# Nanobody mutations at the strand face of an FeS-binding protein

A phenylalanine on a β-strand, with a tryptophan nearby, forms an aromatic patch among the serines and glutamates of this site. The target is an FeS-binding protein from an Omnitrophica bacterium, possibly a single domain of it, and the binder is a 116-residue nanobody (VHH). All structures and effects described here are computational predictions, and none has been tested by experiment.

Target sequence: MQEIKIELFIPGEFKDEPIICDMIKNFKVSMKIVEASFSTESGWAYLILSGEDDEINRVFDFLRKKGINVEVREK

Starting nanobody: QVQLVESGGGLVQPRGSLRLSCAASGFTEDIFFTSWYRQAPGKEREMVSTIYMRSGGTNYSDSVKGRFTISRDNAKNTVYLHMNSLKPEDTAVYYCNAKVRLDDPWGQGTQVTVSS

In silico complex, binder last:
């Protein structure tokens, strides 16, 4: 079980896709939203993910496969 | 309170090159990422490229990969789209868009026309 701080960047081509919902629904992780800004055009979120290392890696693979940018924060 | 102004569009021959600029003013330190979009007559607006302001990471649509390059000059608060190997299907109005904390400002667009 680990916690990891990430920024999730959702440009407008993904505006109609349930990215956040799929992350929670399809993977065994919990999520704390530290800050977020979403509109009809695009989104950004600063999140804390908690879960097993393998499950968190599966979330990153899911996002990478969709072409969604995720960046890990040190703090 | 971020304003975007595009420039650099024009008429160019096939296989030519252009550089588009997206100049940002206002509270530009709040920009999370900047994207270029384009819209041809009778078509839906489509994403072309995105640059992420903190990491410098970039993303491209499949239709422009290997031909277009997005870059930035932080000192000038400007994002560029370098377009090479242009094709007639690249003809469109090109818009820049930014994601800021509370807003998604758009520029007014710049026309790119690729003709034979």

Residues are numbered sequentially along each chain, not by an antibody scheme. In the starting model, F32 and F33 of CDR1 and Y52 of CDR2 gather around target F9. CDR2 also reaches target E7, N69 and E71, while CDR3 lies along target E35, S37, S39 and the stretch from E41 to W44. Each variant is built on and compared with the parent, the best design up to that point.

## Variant 1: D104P

D104P lowers predicted affinity sharply. In the parent, this CDR3 aspartate hydrogen-bonds to target S39 and S42 and rests against E41. Proline cannot make those side-chain bonds and also constrains the backbone, and either change may explain why the variant has no reliable modelled pose.

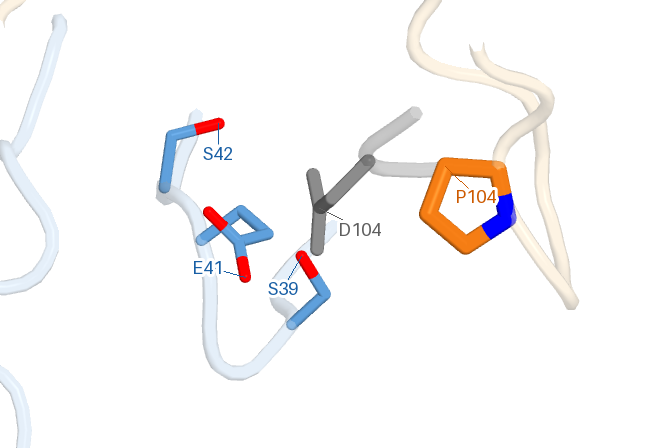
D104P beside target S39, E41 and S42, with the old side chain in gray, the new one in orange and target residues in blue. Dashes in these pictures mark polar contacts in a single prediction; a bond that most other predictions lack is treated as absent in the text.

## Variant 2: T58S

T58S is predicted to boost binding and becomes the parent. Neither threonine nor serine keeps a stable contact with the target from this CDR2 position, so the contacts do not explain the gain. Removing the branching methyl group may alter the loop's preferred shape.

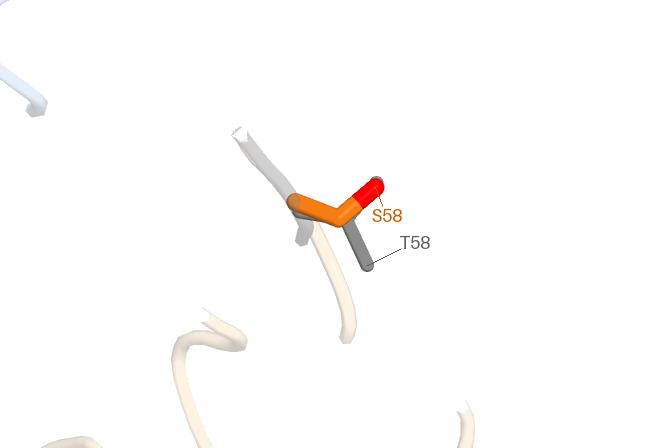
T58S, with no target residue near enough to be drawn.

## Variant 3: F33I+S55K+G57S

Predicted affinity rises with F33I+S55K+G57S, and all three mutations are carried forward. In CDR1, F33 lies against target F9, I10, P11 and S42, whereas the smaller I33 sits on F9 and W44. In CDR2, K55 replaces the serine's hydrogen bond to target E71 with a backbone bond, lies along E71, R73 and E74, and forms a salt bridge with E74. S57 bonds to E71 through both backbone and side chain, where glycine had no lasting contact.

Other binder residues shift too. T50 meets target F9, and Y52 gains contact with E7 and a bond to the F9 backbone. F32 leaves F9, and framework Y37 and M47 release target G12 and E13. The binder appears to settle toward the strands, but no single mutation can be credited.

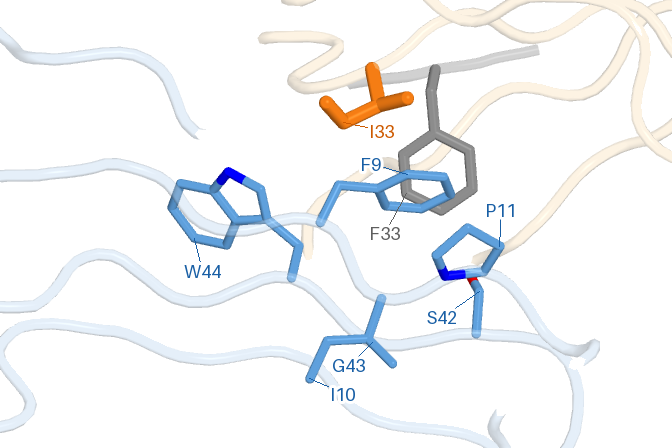
F33I among target F9, I10, P11, S42, G43 and W44.

## Variant 4: R101N

R101N is far inferior by the score. The CDR3 arginine forms a salt bridge with target E35, and its backbone bonds to S37. Asparagine is shorter and uncharged, and the model no longer places the binder with confidence, suggesting that the ion pair helps anchor this loop.

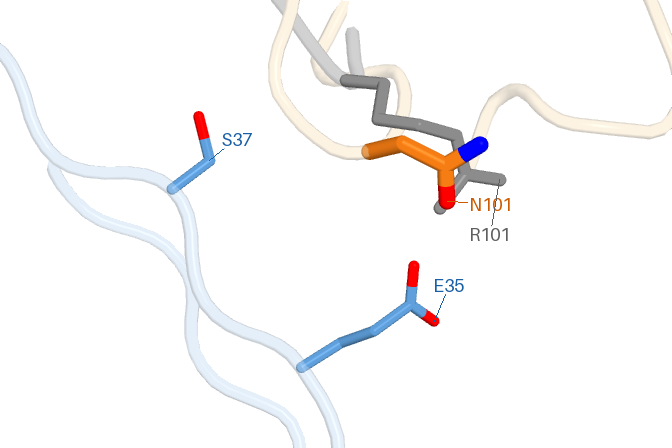
R101N with target E35 and S37.

## Variant 5: D104E

D104E leaves predicted affinity essentially unchanged and is not kept. The parent's aspartate now bonds only to target S39 and touches E41. The longer glutamate reaches S42 as well, but brings its negative charge close to E41, so bonding and repulsion may cancel. Elsewhere, binder R101 fits more closely against target E35, and binder K55 loses contact with R73.

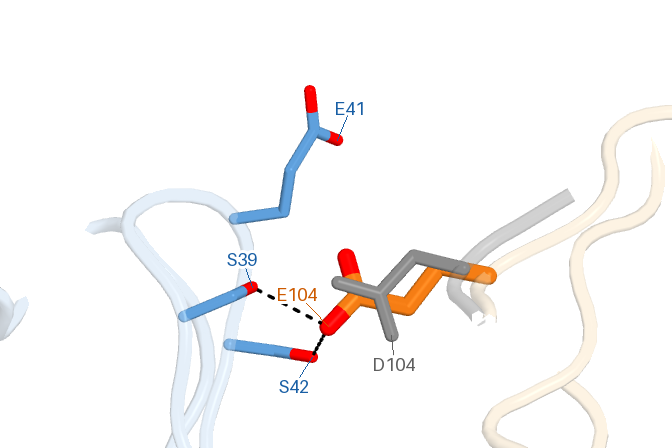
D104E next to target S39, E41 and S42.

## Variant 6: I33L+Y52D+K99R

I33L+Y52D+K99R is predicted to diminish binding greatly, and no dependable pose emerges. All three parent residues touch target F9. I33 also meets W44, Y52 spans target E7 to F9 and N69 to E71, and CDR3 K99 lies across G43 and W44 while bonding to S37 and S42. Trading an aromatic ring for a carboxylate near E7 and E71 looks costly, although the three effects cannot be separated.

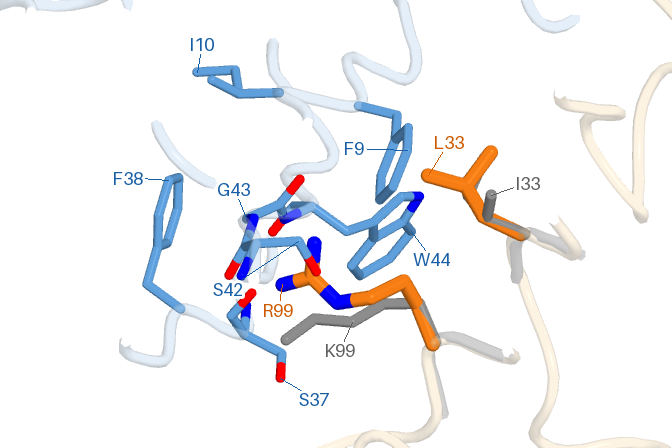
K99R and I33L laid onto the parent's pose, with target F9, S37, S42 and W44 among the residues drawn.

## Variant 7: R54H

R54H is about level with the parent by the score, so arginine stays. In CDR2, R54 forms a salt bridge with target E7 but also presses against the like-charged R73. Histidine gives up the bridge and instead touches and hydrogen-bonds to R73. Losing an attraction and a repulsion together plausibly leaves little net change.

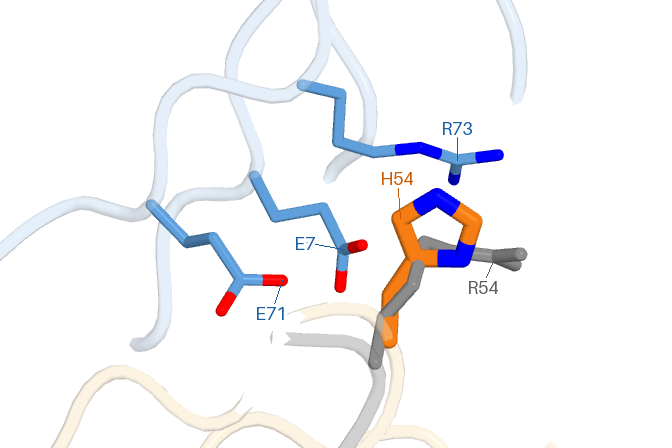
R54H with target E7, E71 and R73.

## Variant 8: Y52V

With Y52V, predicted affinity falls steeply. The tyrosine contacts target E7, L8, F9, N69, V70 and E71 and hydrogen-bonds to the backbones of F9 and N69. Valine remains hydrophobic but lacks the reach and the hydroxyl group, which probably accounts for the absence of a well-defined complex.

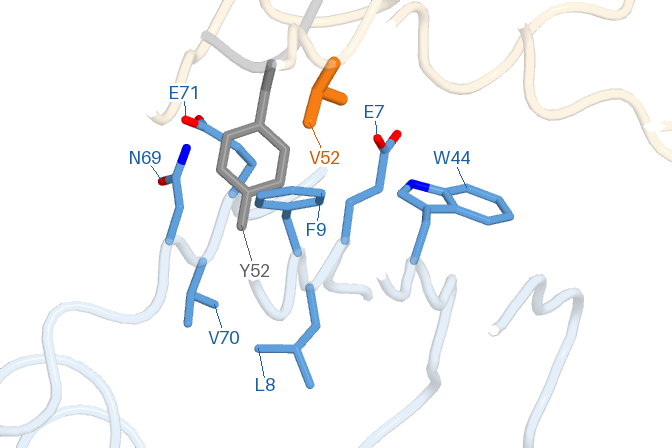
Y52V amid target E7, L8, F9, W44, N69, V70 and E71.

## Variant 9: S58G

S58G is predicted to weaken binding substantially. The serine only grazes target N69, and glycine makes no persistent contact. The larger changes are nearby in CDR2: Y52 loses target V70, and K55 loses R73 and its backbone bond to E71, although N59 gains a bond to N69. Added flexibility may loosen the loop's fit.

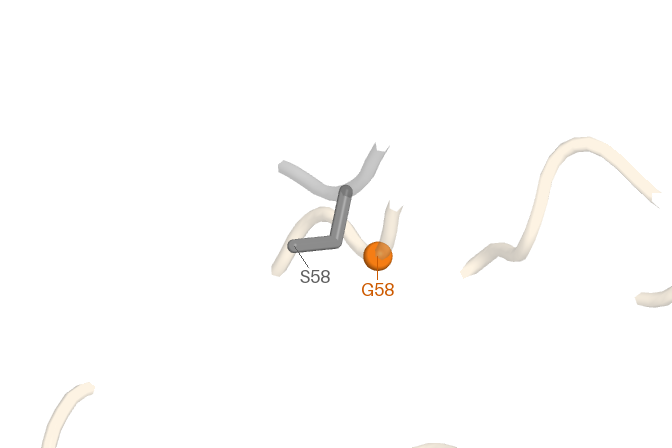
S58G, with no target residue within drawing distance.

## Variant 10: S57A

S57A brings a large drop in predicted affinity. S57 rests on target E71 and bonds to it through backbone and side chain. Alanine removes only the hydroxyl, yet the binder's placement becomes uncertain, pointing to that group as an important partner for the glutamate.

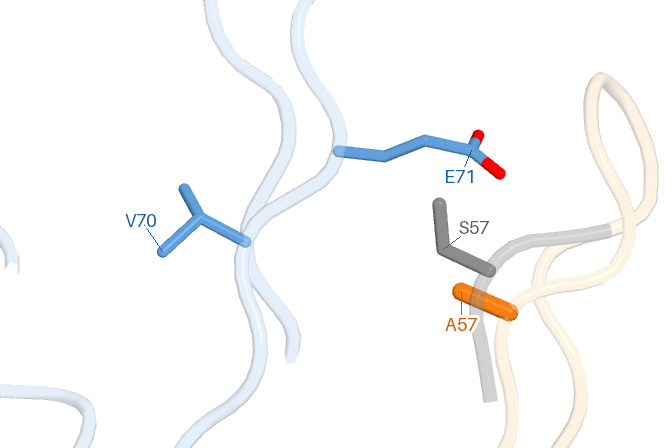
S57A beside target V70 and E71.

## Variant 11: E29S+T50S+D104E

E29S+T50S+D104E is superior by the score and becomes the parent. CDR1 position 29 has no stable target contact before or after, and CDR2 position 50 touches target F9 as either threonine or serine. E104 keeps the bond to target S39 and adds one to S42, with its charge close to E41. Since D104E alone was neutral, the gain probably involves the other mutations or the combination, though the contacts do not show how.

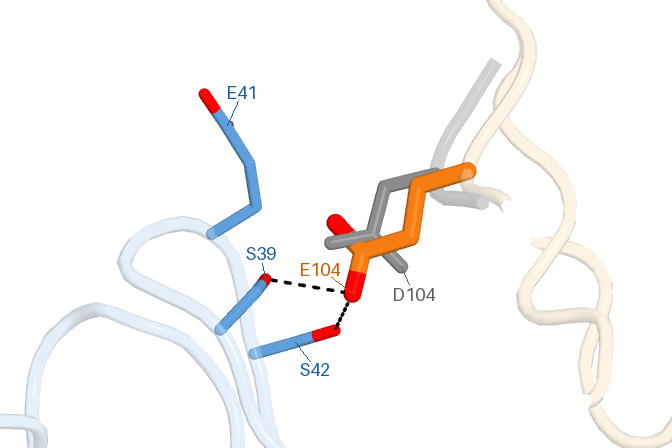
D104E with target S39, E41 and S42.

## Variant 12: V100E

Predicted affinity rises with V100E, which is retained. Valine and glutamate both merely brush target S37 from this CDR3 position. Binder K55 loses a bond to the target V72 backbone and binder E104 loses its bond to S42, so the contacts offer no explanation for the improvement.

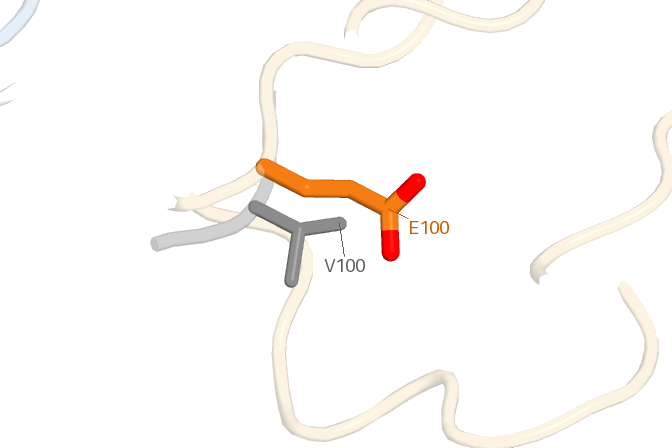
V100E, with no target residue close enough to appear.

## Variant 13: S50I+K55D+S58D

S50I+K55D+S58D is much inferior by the score and yields no trustworthy pose. In the parent, S50 touches target F9, K55 lies along and bonds to E71 and R73, and the S58 backbone bonds to N69. New carboxylates in CDR2 may be repelled by E71, and isoleucine may crowd F9, but neither idea is tested separately.

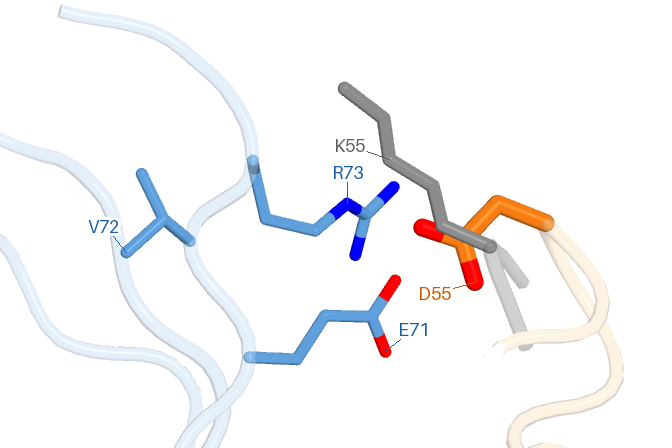
K55D with target E71, V72 and R73.

## Variant 14: S50T+K55S+K99R

S50T+K55S+K99R is predicted to diminish binding markedly. T50 moves from target F9 to P11 and bonds to E13. S55 gives up the lysine's hold on E71 and R73 and only skims N69. R99 bonds to S37 and S42 and still touches G43, but lacks the lysine's contact with F9 and W44.

Binder Y52 also loses target L8 and V70, and binder M47 loses P11, while E104 regains its bond to S42. The new polar contacts seem not to compensate for poorer packing around the aromatic patch, though no one mutation can be blamed.

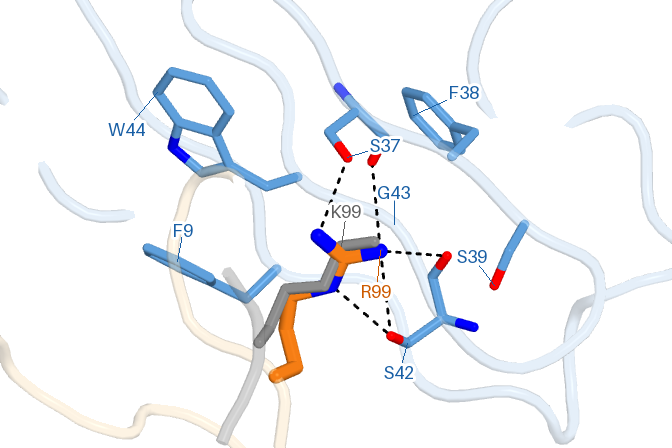
K99R with target F9, S37, F38, S39, S42, G43 and W44.

## Variant 15: Y52S

Y52S sharply reduces predicted affinity, leaving the binding mode unresolved. Serine retains a hydroxyl but is too short to span from target F9 to N69 and E71 as tyrosine does. Together with Y52V, this suggests that neither a small polar nor a small hydrophobic side chain can replace the ring.

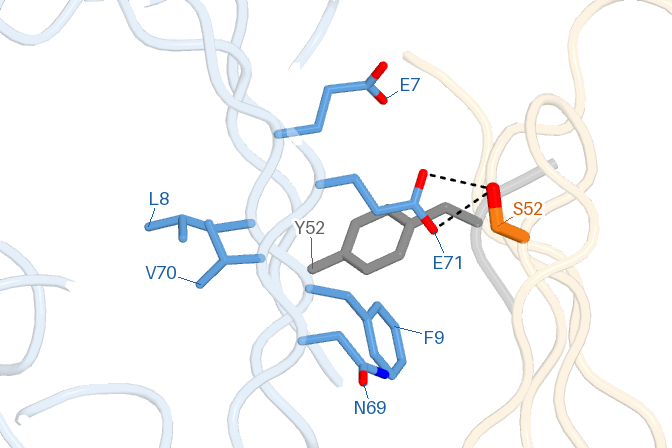
Y52S among target E7, L8, F9, N69, V70 and E71.

## Variant 16: I33R

Predicted affinity falls heavily with I33R, and the model finds no convincing complex. Isoleucine provides a compact nonpolar surface against target F9 and W44. Arginine can stack on aromatic rings, but here its length and charge probably fit poorly, especially with binder K99 on the same patch.

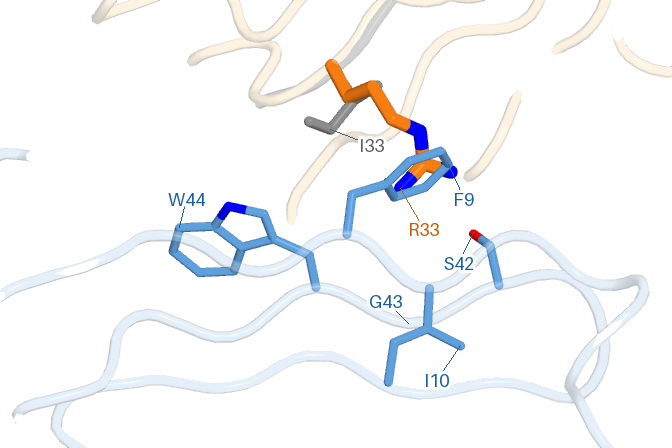
I33R laid onto the parent's pose, with target F9, I10, S42, G43 and W44.

## Variant 17: S57K+R101K+L102H

S57K+R101K+L102H is far inferior by the score, with no settled pose. The parent's S57 bonds to target E71, R101 pairs with E35 and bonds to S37, and L102 in CDR3 has only marginal contact with S37. Both lysines could in principle pair with glutamates, so charge complementarity alone seems insufficient. Losing the S57 hydroxyl was already costly in S57A, which leaves the effects of R101K and L102H unknown.

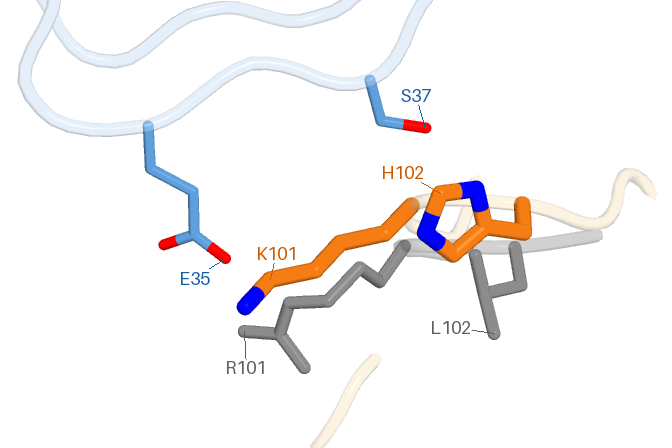
R101K and L102H laid onto the parent's pose, with target E35 and S37.

## Variant 18: K55S+S58T+E104S

K55S+S58T+E104S is predicted to bind much more weakly, and its position on the target is uncertain. It removes the lysine lying along target E71 and R73, restores the threonine where S58 bonds to N69 through its backbone, and drops the carboxylate that bonds to S39. Each could contribute, and any relief from repulsion by target E41 is not enough to offset them.

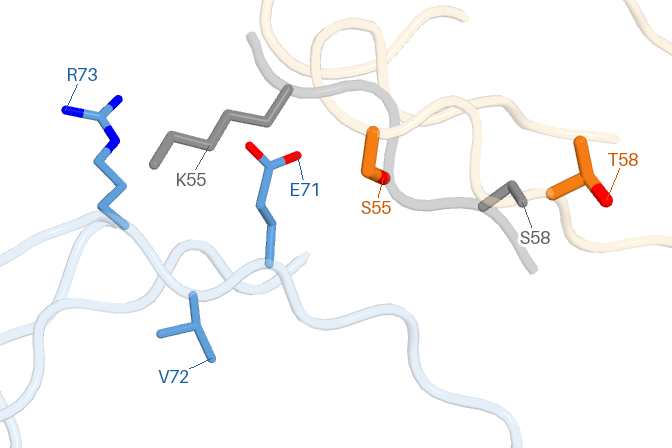
K55S and S58T with target E71, V72 and R73.

## The resulting design

The best design is variant 12, carrying E29S+F33I+T50S+S55K+G57S+T58S+V100E+D104E. Its predicted affinity is far higher than that of the starting nanobody, and its interface is modelled with confidence.

Final nanobody: QVQLVESGGGLVQPRGSLRLSCAASGFTSDIFITSWYRQAPGKEREMVSSIYMRKGSSNYSDSVKGRFTISRDNAKNTVYLHMNSLKPEDTAVYYCNAKERLDEPWGQGTQVTVSS

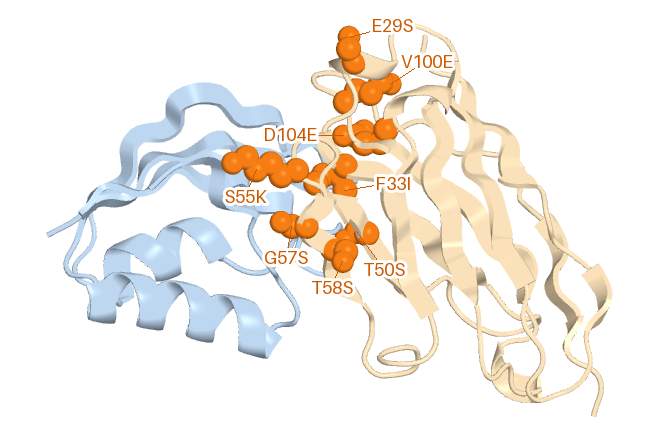
The whole final complex, with the target in pale blue, the binder in pale orange and side chains that differ from the start as orange spheres.

## What this target wants from a binder

The predictions favor close packing on target F9 and W44, supplied by a compact hydrophobic I33 and the long side chain of K99. They strongly favor tyrosine at binder position 52, where it spans the target segments around F9 and N69 and bonds to both backbones.

Along target N69 to R73, the models favor a CDR2 loop rich in backbone hydrogen bonds, with a serine hydroxyl at 57 for E71 and serine rather than threonine or glycine at 58. K55 belongs to this arrangement, although its contribution is never isolated. Position 54, between opposite target charges, accepts arginine or histidine.

In CDR3, the predictions favor arginine at 101 opposite target E35 and either aspartate or glutamate at 104 for S39. Glutamate is preferred to valine at 100, for reasons the contacts leave open.

The changes to avoid, on these predictions, are a small side chain at 52, arginine at 33, loss of the hydroxyl at 57, glycine at 58, asparagine at 101 and proline at 104. Added acidic residues in CDR2 and arginine at 99 also warrant caution, though they appear only alongside other mutations.